Engineer: The target is a helix-turn-helix transcriptional regulator from Vibrio: MNNINQPAKTNHQQTVQRLLTYSDVCEITNRSRKTIWAKVQNNSFPRPVKQGNRTVGWRQSDIELWINSNIGGSANA

The starting antibody Fv, numbered sequentially along each chain, is: VH: QVQLVQSGAEVKKPGASVKVSCKASGYDLFSSWIHWVRQAPGQGLEWMGYINPLFDNTKYNEKFKGKATMTSDTSASTAYMELSSLRSDDTAVYYCARAEILSPGLLDYWGQGTTVTVSS VL: DIVMTQSPSTLSASVGDRVTITCKASQSIRTFLAWYQQKPGKAPKLLISDASTLQSGVPSRFSGSGSGTEFTLTISSLQPDDFATYFCQQTRSSPYTFGQGTKLEIK

The two are predicted to dock like this:
């Protein structure tokens, strides 16, 4: 697992961060909602936080870890 | 310290092209997007597009498709924007700016700007 | 495209005044709104993210508020250093459009 040796400027580490919505994730990845949904189903994208069957969003840490795991290996993102 | 340093001013004739560079330092490129923003005389800021240097993933404002080409060289920590078929109304200051990967539209650090002047 | 409309285009004020600049989005951007300050010959500087979050090093006389489609930047007591042009920007989705700017001038 890619570790946070990178000096990402994370001010206020104690602050609870908001979940990333589908819209946020689609913008970050430059992918359609349908594509993100498909990637979640085939385990190629982090699983979202859910409330029942409803996707509430993604933890920022999960998305950051996913991005970082693509960095060290010249990922096909 | 995070820094974006752009190439120097350019004077061009109509029909030529120009390639502006933006060298990033003080952070790992995997943590950011590089955006380009135009400011023409008498106008405000116009968002032109972005590139993710790691994934070579680009997005252009439709207004600048065909005019601008954004590329990067991650080994040199440098992003580039080329403007083709220059016209006098391409005269502007061109900025590069950083957005952290989880906030792709938020421009927290800016280059000093590159003035491109197109005159006949 | 999300159109960002600032008002006023030019604002004249004196040191010590309270001023307010308004930014309206053509559709809801929730709280994805940034404010920038730009002085002549300089790059813009990020002041406020997420409508109301003050950036490190920005004086506390600056504040932002709003959600949905209407947002304000307030300077509670103008200082000489605050005379500049201010831009809002929606940060919700590309194209990440800017307002046309508000030039804050000394009266």
């Amino acid at each position: 697992m890619n570790n946070i040796n990178q000096p990402a400027k994370t001010n206020h580490q104690q602050t609870v961060q908001r979940l990333l919505t589908y819209s946020d994730v689609c913008e970050i990845t430059n992918r359609s909602r349908k594509t993100i949904w498909a990637k979640v189903q085939n385990n190629s994208f982090p699983r979202p936080v859910k409330q029942g069957n409803r996707t509430v969003g993604w933890r920022q840490s999960d998305i950051e870890l996913w991005i970082n795991s693509n960095i060290g290996g010249s990922a096909n993102a | 310290q995070v820094q974006l340093v752009q190439s120097g001013a350019e004077v061009k004739k109509p029909g030529a092209s120009v390639k502006v560079s933006c060298k990033a330092s003080g952070y790992d490129l995997f943590s950011s997007w590089i955006h380009w923003v135009r400011q023409a005389p008498g106008q405000g800021l116009e968002w032109m597009g972005y590139i993710n240097p790691l994934f070579d993933n680009t997005k252009y404002n439709e207004k600048f498709k065909g005019k601008a080409t954004m590329t990067s060289d991650t080994s040199a920590s440098t992003a580039y924007m080329e403007l083709s078929s220059l016209r006098s109304d391409d005269t502007a200051v061109y900025y590069c700016a950083r957005a952290e990967i989880l906030s792709p539209g938020l421009l927290d650090y800016w280059g000093q700007g590159t003035t491109v002047t197109v005159s006949s | 495209d999300i159109v960002m409309t600032q008002s006023p285009s030019t604002l004249s004020a004196s040191v010590g005044d309270r001023v307010t600049i308004t930014c309206k989005a053509s559709q809801s951007i929730r709280t994805f709104l940034a404010w920038y300050q730009q002085k002549p010959g300089k790059a813009p500087k990020l002041l406020i993210s997420d409508a109301s979050t003050l950036q490190s090093g920005v004086p506390s006389r600056f504040s932002g508020s709003g959600s949905g489609t209407e947002f304000t930047l307030t300077i509670s007591s103008l200082q000489p250093d605050d005379f500049a042009t201010y831009f809002c920007q929606q940060t919700r989705s590309s194209p990440y459009t800017f307002g046309q700017g508000t030039k804050l001038e000394i009266k």

Analyst: All structures and changes in binding here are computed predictions, not measurements.

Engineer: Is the heavy I101E variant, altered in CDR-H3, a poorer binder than the starting design?

Analyst: Yes, it is predicted to be poorer. Neither version can be placed reliably on the target, so contacts cannot explain the cost of this added charge.

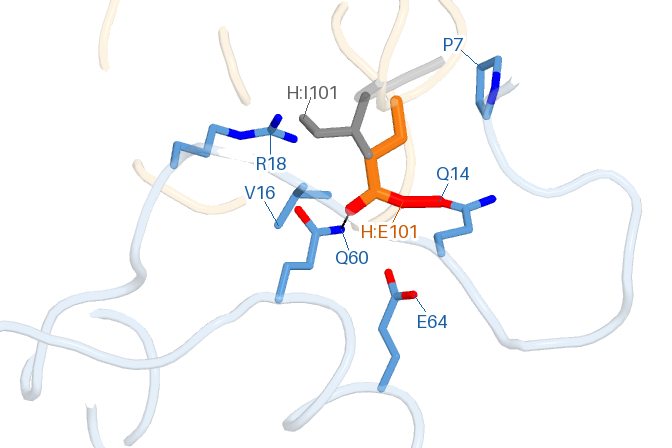
Heavy I101E, with the old binder laid onto the new pose, shows the old side chain in gray, the new in orange and target residues including R18, Q60 and E64 in blue. Here and below, any dashes link polar atoms that lie close in one sampled model; a bond that most other predictions lack is treated as absent in the text.

Engineer: Choose one label for heavy D28L in CDR-H1: beneficial, detrimental or neutral.

Analyst: Detrimental, by prediction. Trading the acid for a hydrophobic leucine leaves the placement uncertain and the cause unclear. The starting design stays.

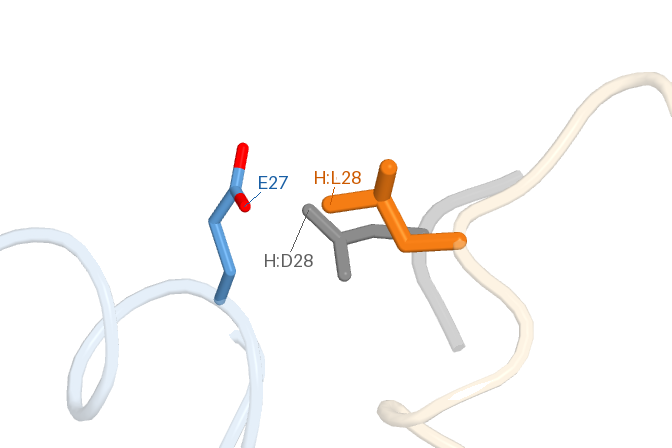
Heavy D28L is shown with target E27, the old binder laid onto the new pose.

Engineer: Is heavy F55L in CDR-H2 expected to enhance or reduce affinity?

Analyst: It is expected to do neither, so F55 stays. With no dependable binding geometry for either version, this says little about the ring's value.

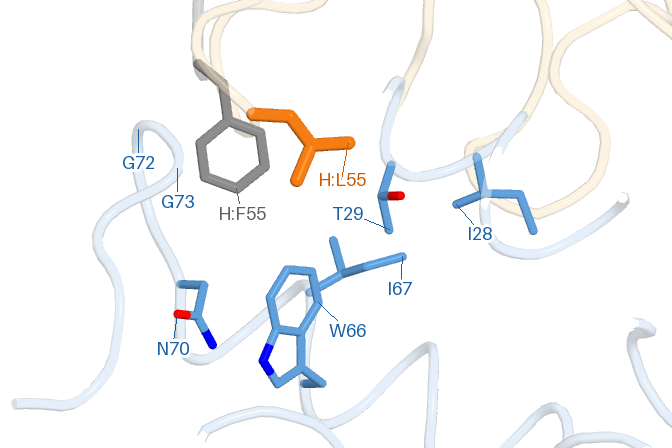
Heavy F55L is shown with target I28, T29, W66 and I67.

Engineer: How does light F32R in CDR-L1 change binding?

Analyst: It boosts predicted binding greatly and gives the best design so far. The complex now has a well-defined arrangement, in which light R32 forms a salt bridge with target D24 and lies against target R18. Pairing with the acid, which phenylalanine cannot do, probably outweighs the repulsion between the two arginines.

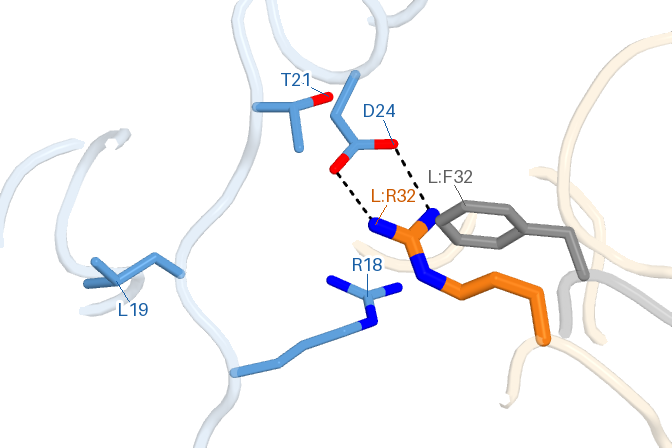
Light F32R is shown with target R18, L19, T21 and D24.

Engineer: Heavy N57 in CDR-H2 hydrogen-bonds to the backbone of target E27 and rests against target N30. Which binds more strongly, heavy N57S or the best design so far?

Analyst: The best design so far, in the prediction. Serine loses the hydrogen bond and only grazes N30, probably because it is too short.

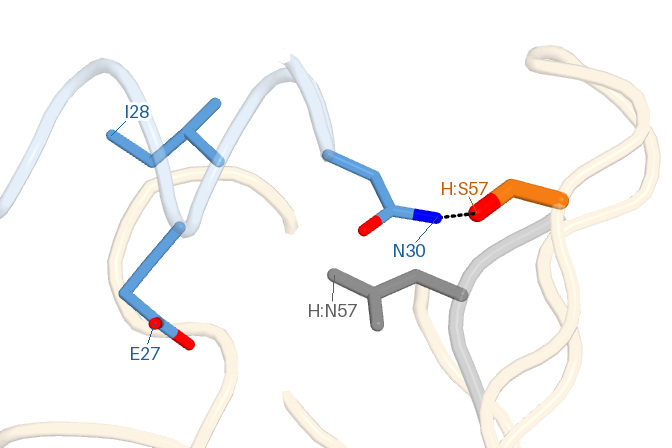
Heavy N57S is shown with target E27, I28 and N30.

Engineer: Heavy S31 in CDR-H1 makes no lasting contact. I only have budget for variants that improve binding. Does heavy S31Y qualify?

Analyst: It qualifies; predicted binding goes up, and the replacement is carried forward. Tyrosine reaches I67 on a target helix, likely covering hydrophobic surface that serine leaves open.

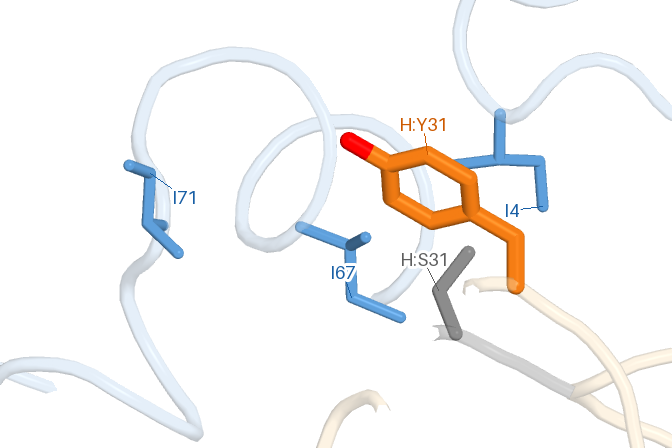
Heavy S31Y is shown with target I4, I67 and I71.

Engineer: In CDR-H2, heavy L54 brushes target I67, while heavy F55 sits against target I28, T29, W66 and I67. Is heavy L54T+F55L a poorer binder?

Analyst: Yes, it is predicted to be far poorer. The binder shifts, with T54 meeting target I71 and L55 touching I28, I67 and I71. Losing the ring's contacts with T29 and W66 may matter, but the blame cannot be divided, since the earlier F55L trial lacks this defined interface.

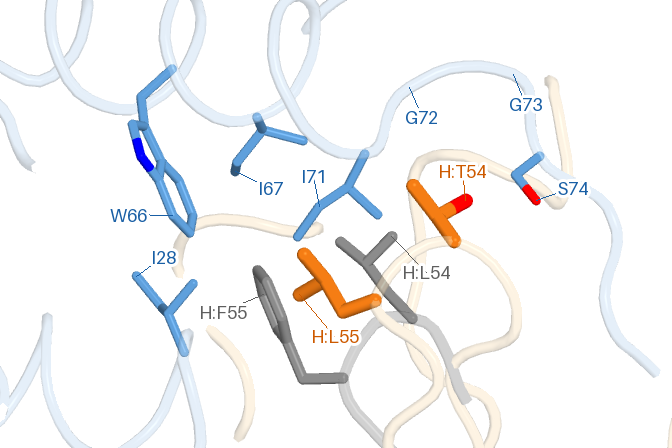
Heavy L54T+F55L is shown with target I28, W66, I67 and I71.

Engineer: Heavy Y31 rests on target I67. Would you label heavy Y31G beneficial, detrimental or neutral?

Analyst: Detrimental, as modelled. Glycine holds no contact, and although heavy I101 picks up target I28, that does not compensate. Together with the serine result, this suggests position 31 needs a side chain with reach.

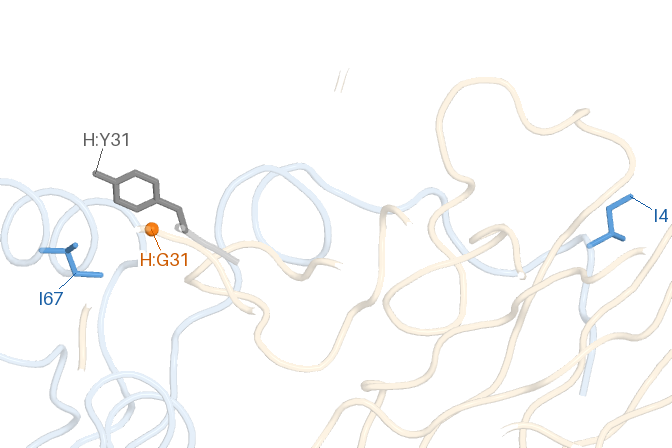
Heavy Y31G is shown with target I4 and I67.

Engineer: Heavy E100 in CDR-H3 has no stable contact, while light R32 touches target D24 and R18. Should heavy E100D + light R32Y enhance or reduce affinity?

Analyst: It is expected to reduce affinity sharply, and the binder no longer has a reliable placement. Loss of the D24 salt bridge is the likely cause, since phenylalanine also fares poorly at light 32, but heavy E100D may contribute.

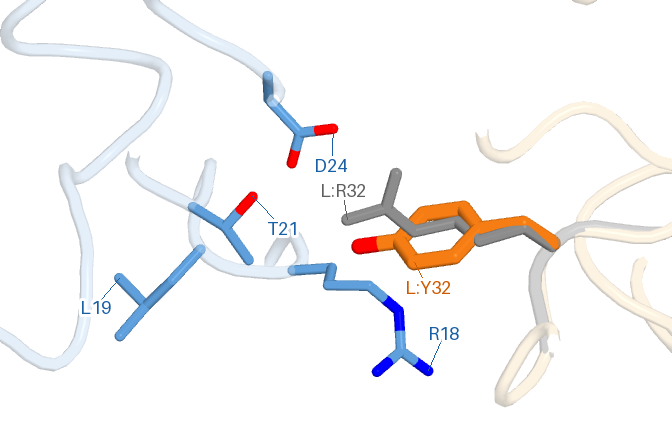
Light R32Y is shown with target R18, L19, T21 and D24, the variant laid onto the earlier design's pose.

Engineer: Light Y96 in CDR-L3 hydrogen-bonds to target E27. Briefly, what does light Y96D do to binding?

Analyst: It erodes predicted binding severely, leaving no trustworthy arrangement of the complex. Aspartate would put a negative charge where a donor faces E27, and the two acids probably repel.

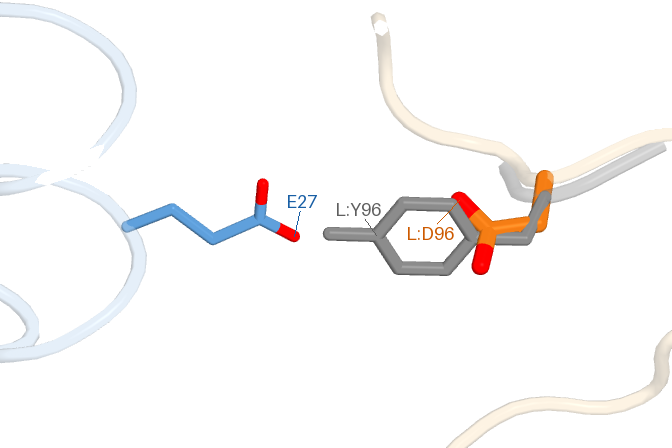
Light Y96D is shown with target E27, the variant laid onto the earlier design's pose.

Engineer: Heavy Y27 in CDR-H1 has no consistent contact with the target. Rank heavy Y27F against the best design so far.

Analyst: They look equivalent in the prediction, so tyrosine stays. Phenylalanine does not engage the target either, which suggests the hydroxyl matters little for binding.

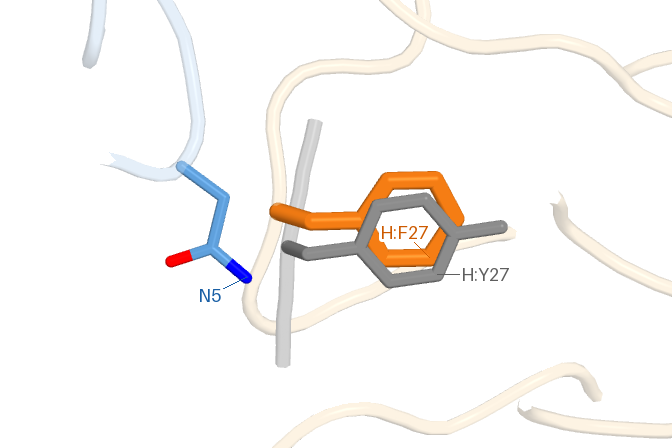
Heavy Y27F is shown with target N5.

Engineer: Back to light Y96 and its hydrogen bond with target E27. Does light Y96R earn a place in my budget?

Analyst: It doesn't; predicted binding is flat. Arginine forms a salt bridge with E27, the binder shifts, and heavy W33 and P104 also come against that glutamate. Tyrosine and arginine can both donate hydrogen bonds, which may be the real requirement here. Y96 stays.

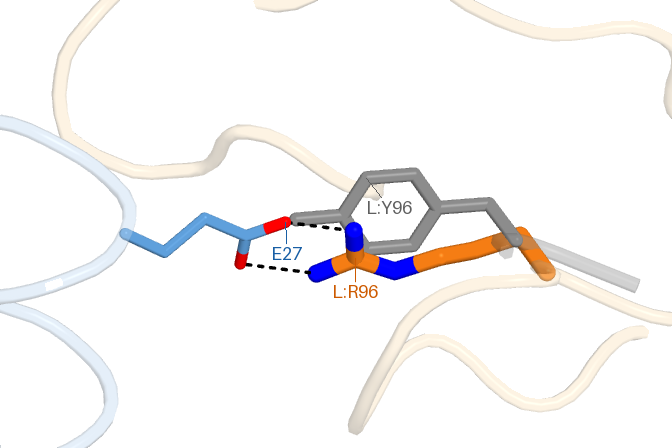
Light Y96R is shown with target E27.

Engineer: Heavy N52 in CDR-H2 makes no lasting contact, and heavy I101 leans on target I67. Is heavy N52Q+I101L a poorer binder than the best design so far?

Analyst: No, it is predicted to be better, and both replacements are carried forward. Q52 hydrogen-bonds to the backbone of target I28, while L101 touches both I28 and I67. Glutamine's extra length and leucine's different branching plausibly improve the fit, though neither can be credited alone.

Their neighbors adjust too. Heavy Y31 moves from target I67 to I71, and heavy W33 gains target E27. Heavy F55 gives up target I67 but gains a backbone hydrogen bond to N30, and heavy L102 leaves target I63.

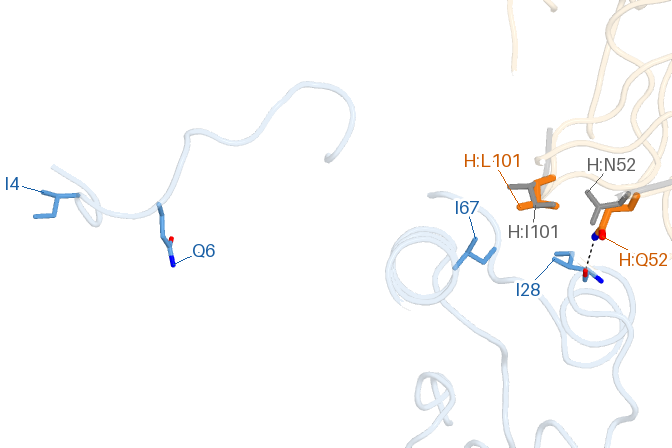
Heavy N52Q+I101L is shown with target I4, Q6, I28 and I67.

Engineer: Heavy L101 now touches target I28 and I67, while heavy F30 in CDR-H1 has no stable contact. Which label fits heavy F30P+L101V: beneficial, detrimental or neutral?

Analyst: The prediction is detrimental. V101 only skims those isoleucines, heavy L102 loses target L20, and P30 makes no steady contact. Valine is probably too short, although proline could also disturb its own loop.

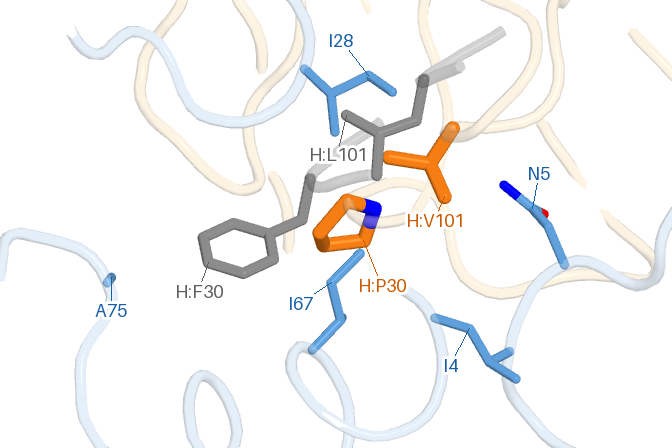
Heavy F30P+L101V is shown with target residues including I28 and I67.

Engineer: Heavy W33 in CDR-H1 lies against target E27 and I28. Do you expect heavy W33F to enhance or reduce affinity?

Analyst: It is expected to reduce it. The smaller ring hardly reaches either residue. Heavy K59 gains a salt bridge with target E27, heavy L102 trades target L20 for a backbone hydrogen bond to R18, and heavy P104 moves from target E27 to I28. Those gains apparently cannot replace tryptophan's broad surface.

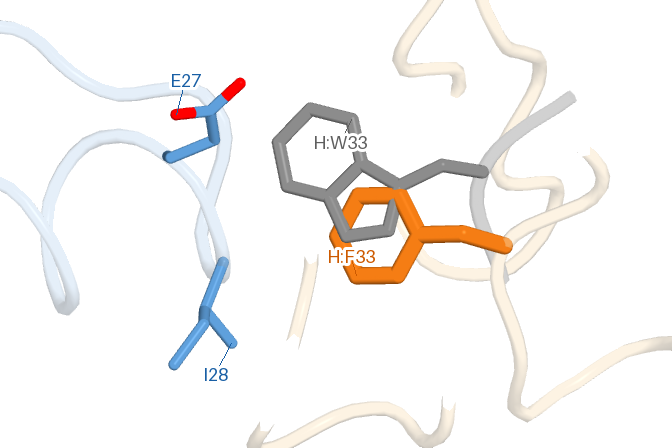
Heavy W33F is shown with target E27 and I28.

Engineer: Heavy N57 still bonds to the backbone of target E27 and touches N30. How does heavy N57Y change binding?

Analyst: It erodes computed binding greatly. Tyrosine still touches N30 but loses the E27 bond. Heavy F55 and D56 lose their backbone hydrogen bonds to N30, and F55 loses target W66. New hydrogen bonds from heavy L102 and S103 to target R18, and from light S94 to target E27, do not make up for it. With serine also worse, the site seems to need asparagine's particular size and amide.

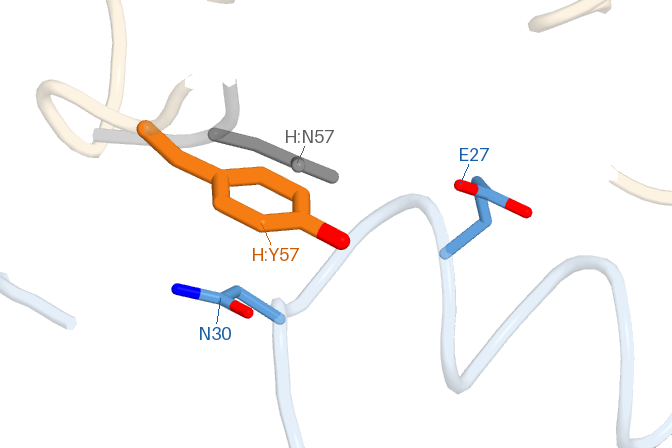
Heavy N57Y is shown with target E27 and N30.

Engineer: Light T31 in CDR-L1 hydrogen-bonds to target R18. Which binds more strongly, light T31R or the best design so far?

Analyst: Neither; they are predicted to be equivalent, so threonine stays. R31 has no lasting contact, but light R92 gains a salt bridge with target D24, which may offset the lost bond.

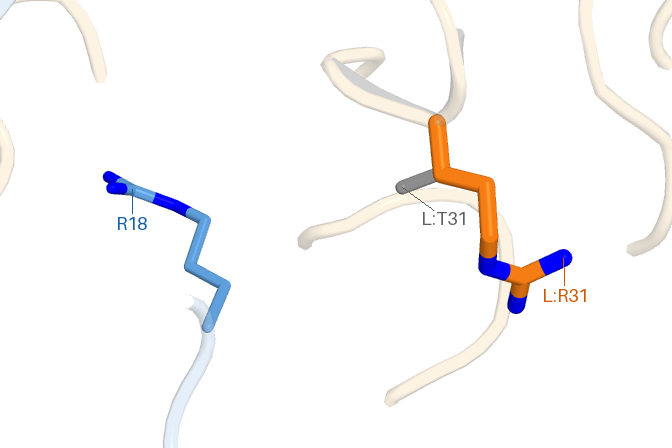
Light T31R is shown with target R18.

Engineer: Which design is best overall?

Analyst: The one carrying light F32R and heavy S31Y+N52Q+I101L. It has a confidently modelled interface and is predicted to bind far better than the start.

Its sequence is: VH: QVQLVQSGAEVKKPGASVKVSCKASGYDLFYSWIHWVRQAPGQGLEWMGYIQPLFDNTKYNEKFKGKATMTSDTSASTAYMELSSLRSDDTAVYYCARAELLSPGLLDYWGQGTTVTVSS VL: DIVMTQSPSTLSASVGDRVTITCKASQSIRTRLAWYQQKPGKAPKLLISDASTLQSGVPSRFSGSGSGTEFTLTISSLQPDDFATYFCQQTRSSPYTFGQGTKLEIK

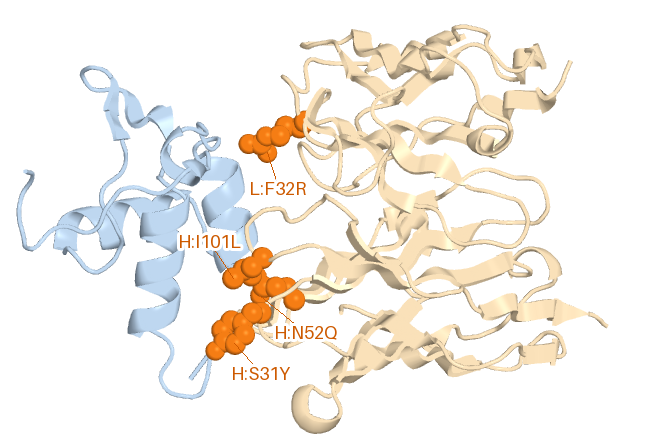
The whole final complex shows the target in pale blue, the binder in pale orange and the side chains that differ from the start as orange spheres.

Engineer: What does this target want from a binder?

Analyst: The predictions favor large hydrophobic side chains over the target's nonpolar patch. Heavy W33, F55, L101 and L102 surround target I28, with F55 also reaching W66, L101 reaching I67 and L102 reaching L20. Heavy Y31 and L54 cover target I71.

Beside that patch, they favor well-fitted polar partners. The amides of heavy Q52 and N57 bond to the target backbone at I28 and E27, while heavy Y50 and light Y96 hydrogen-bond to target E27, with arginine an equal alternative at light 96. Light R32 supplies a positive charge for target D24, and light T31 and D50 engage target R18.

They disfavor acids at light 96 or heavy 101, smaller side chains at heavy 31 or 33, either serine or tyrosine at heavy 57, and probably aromatics at light 32. A new salt bridge is not enough by itself to raise predicted binding, especially when it costs existing packing or hydrogen bonds.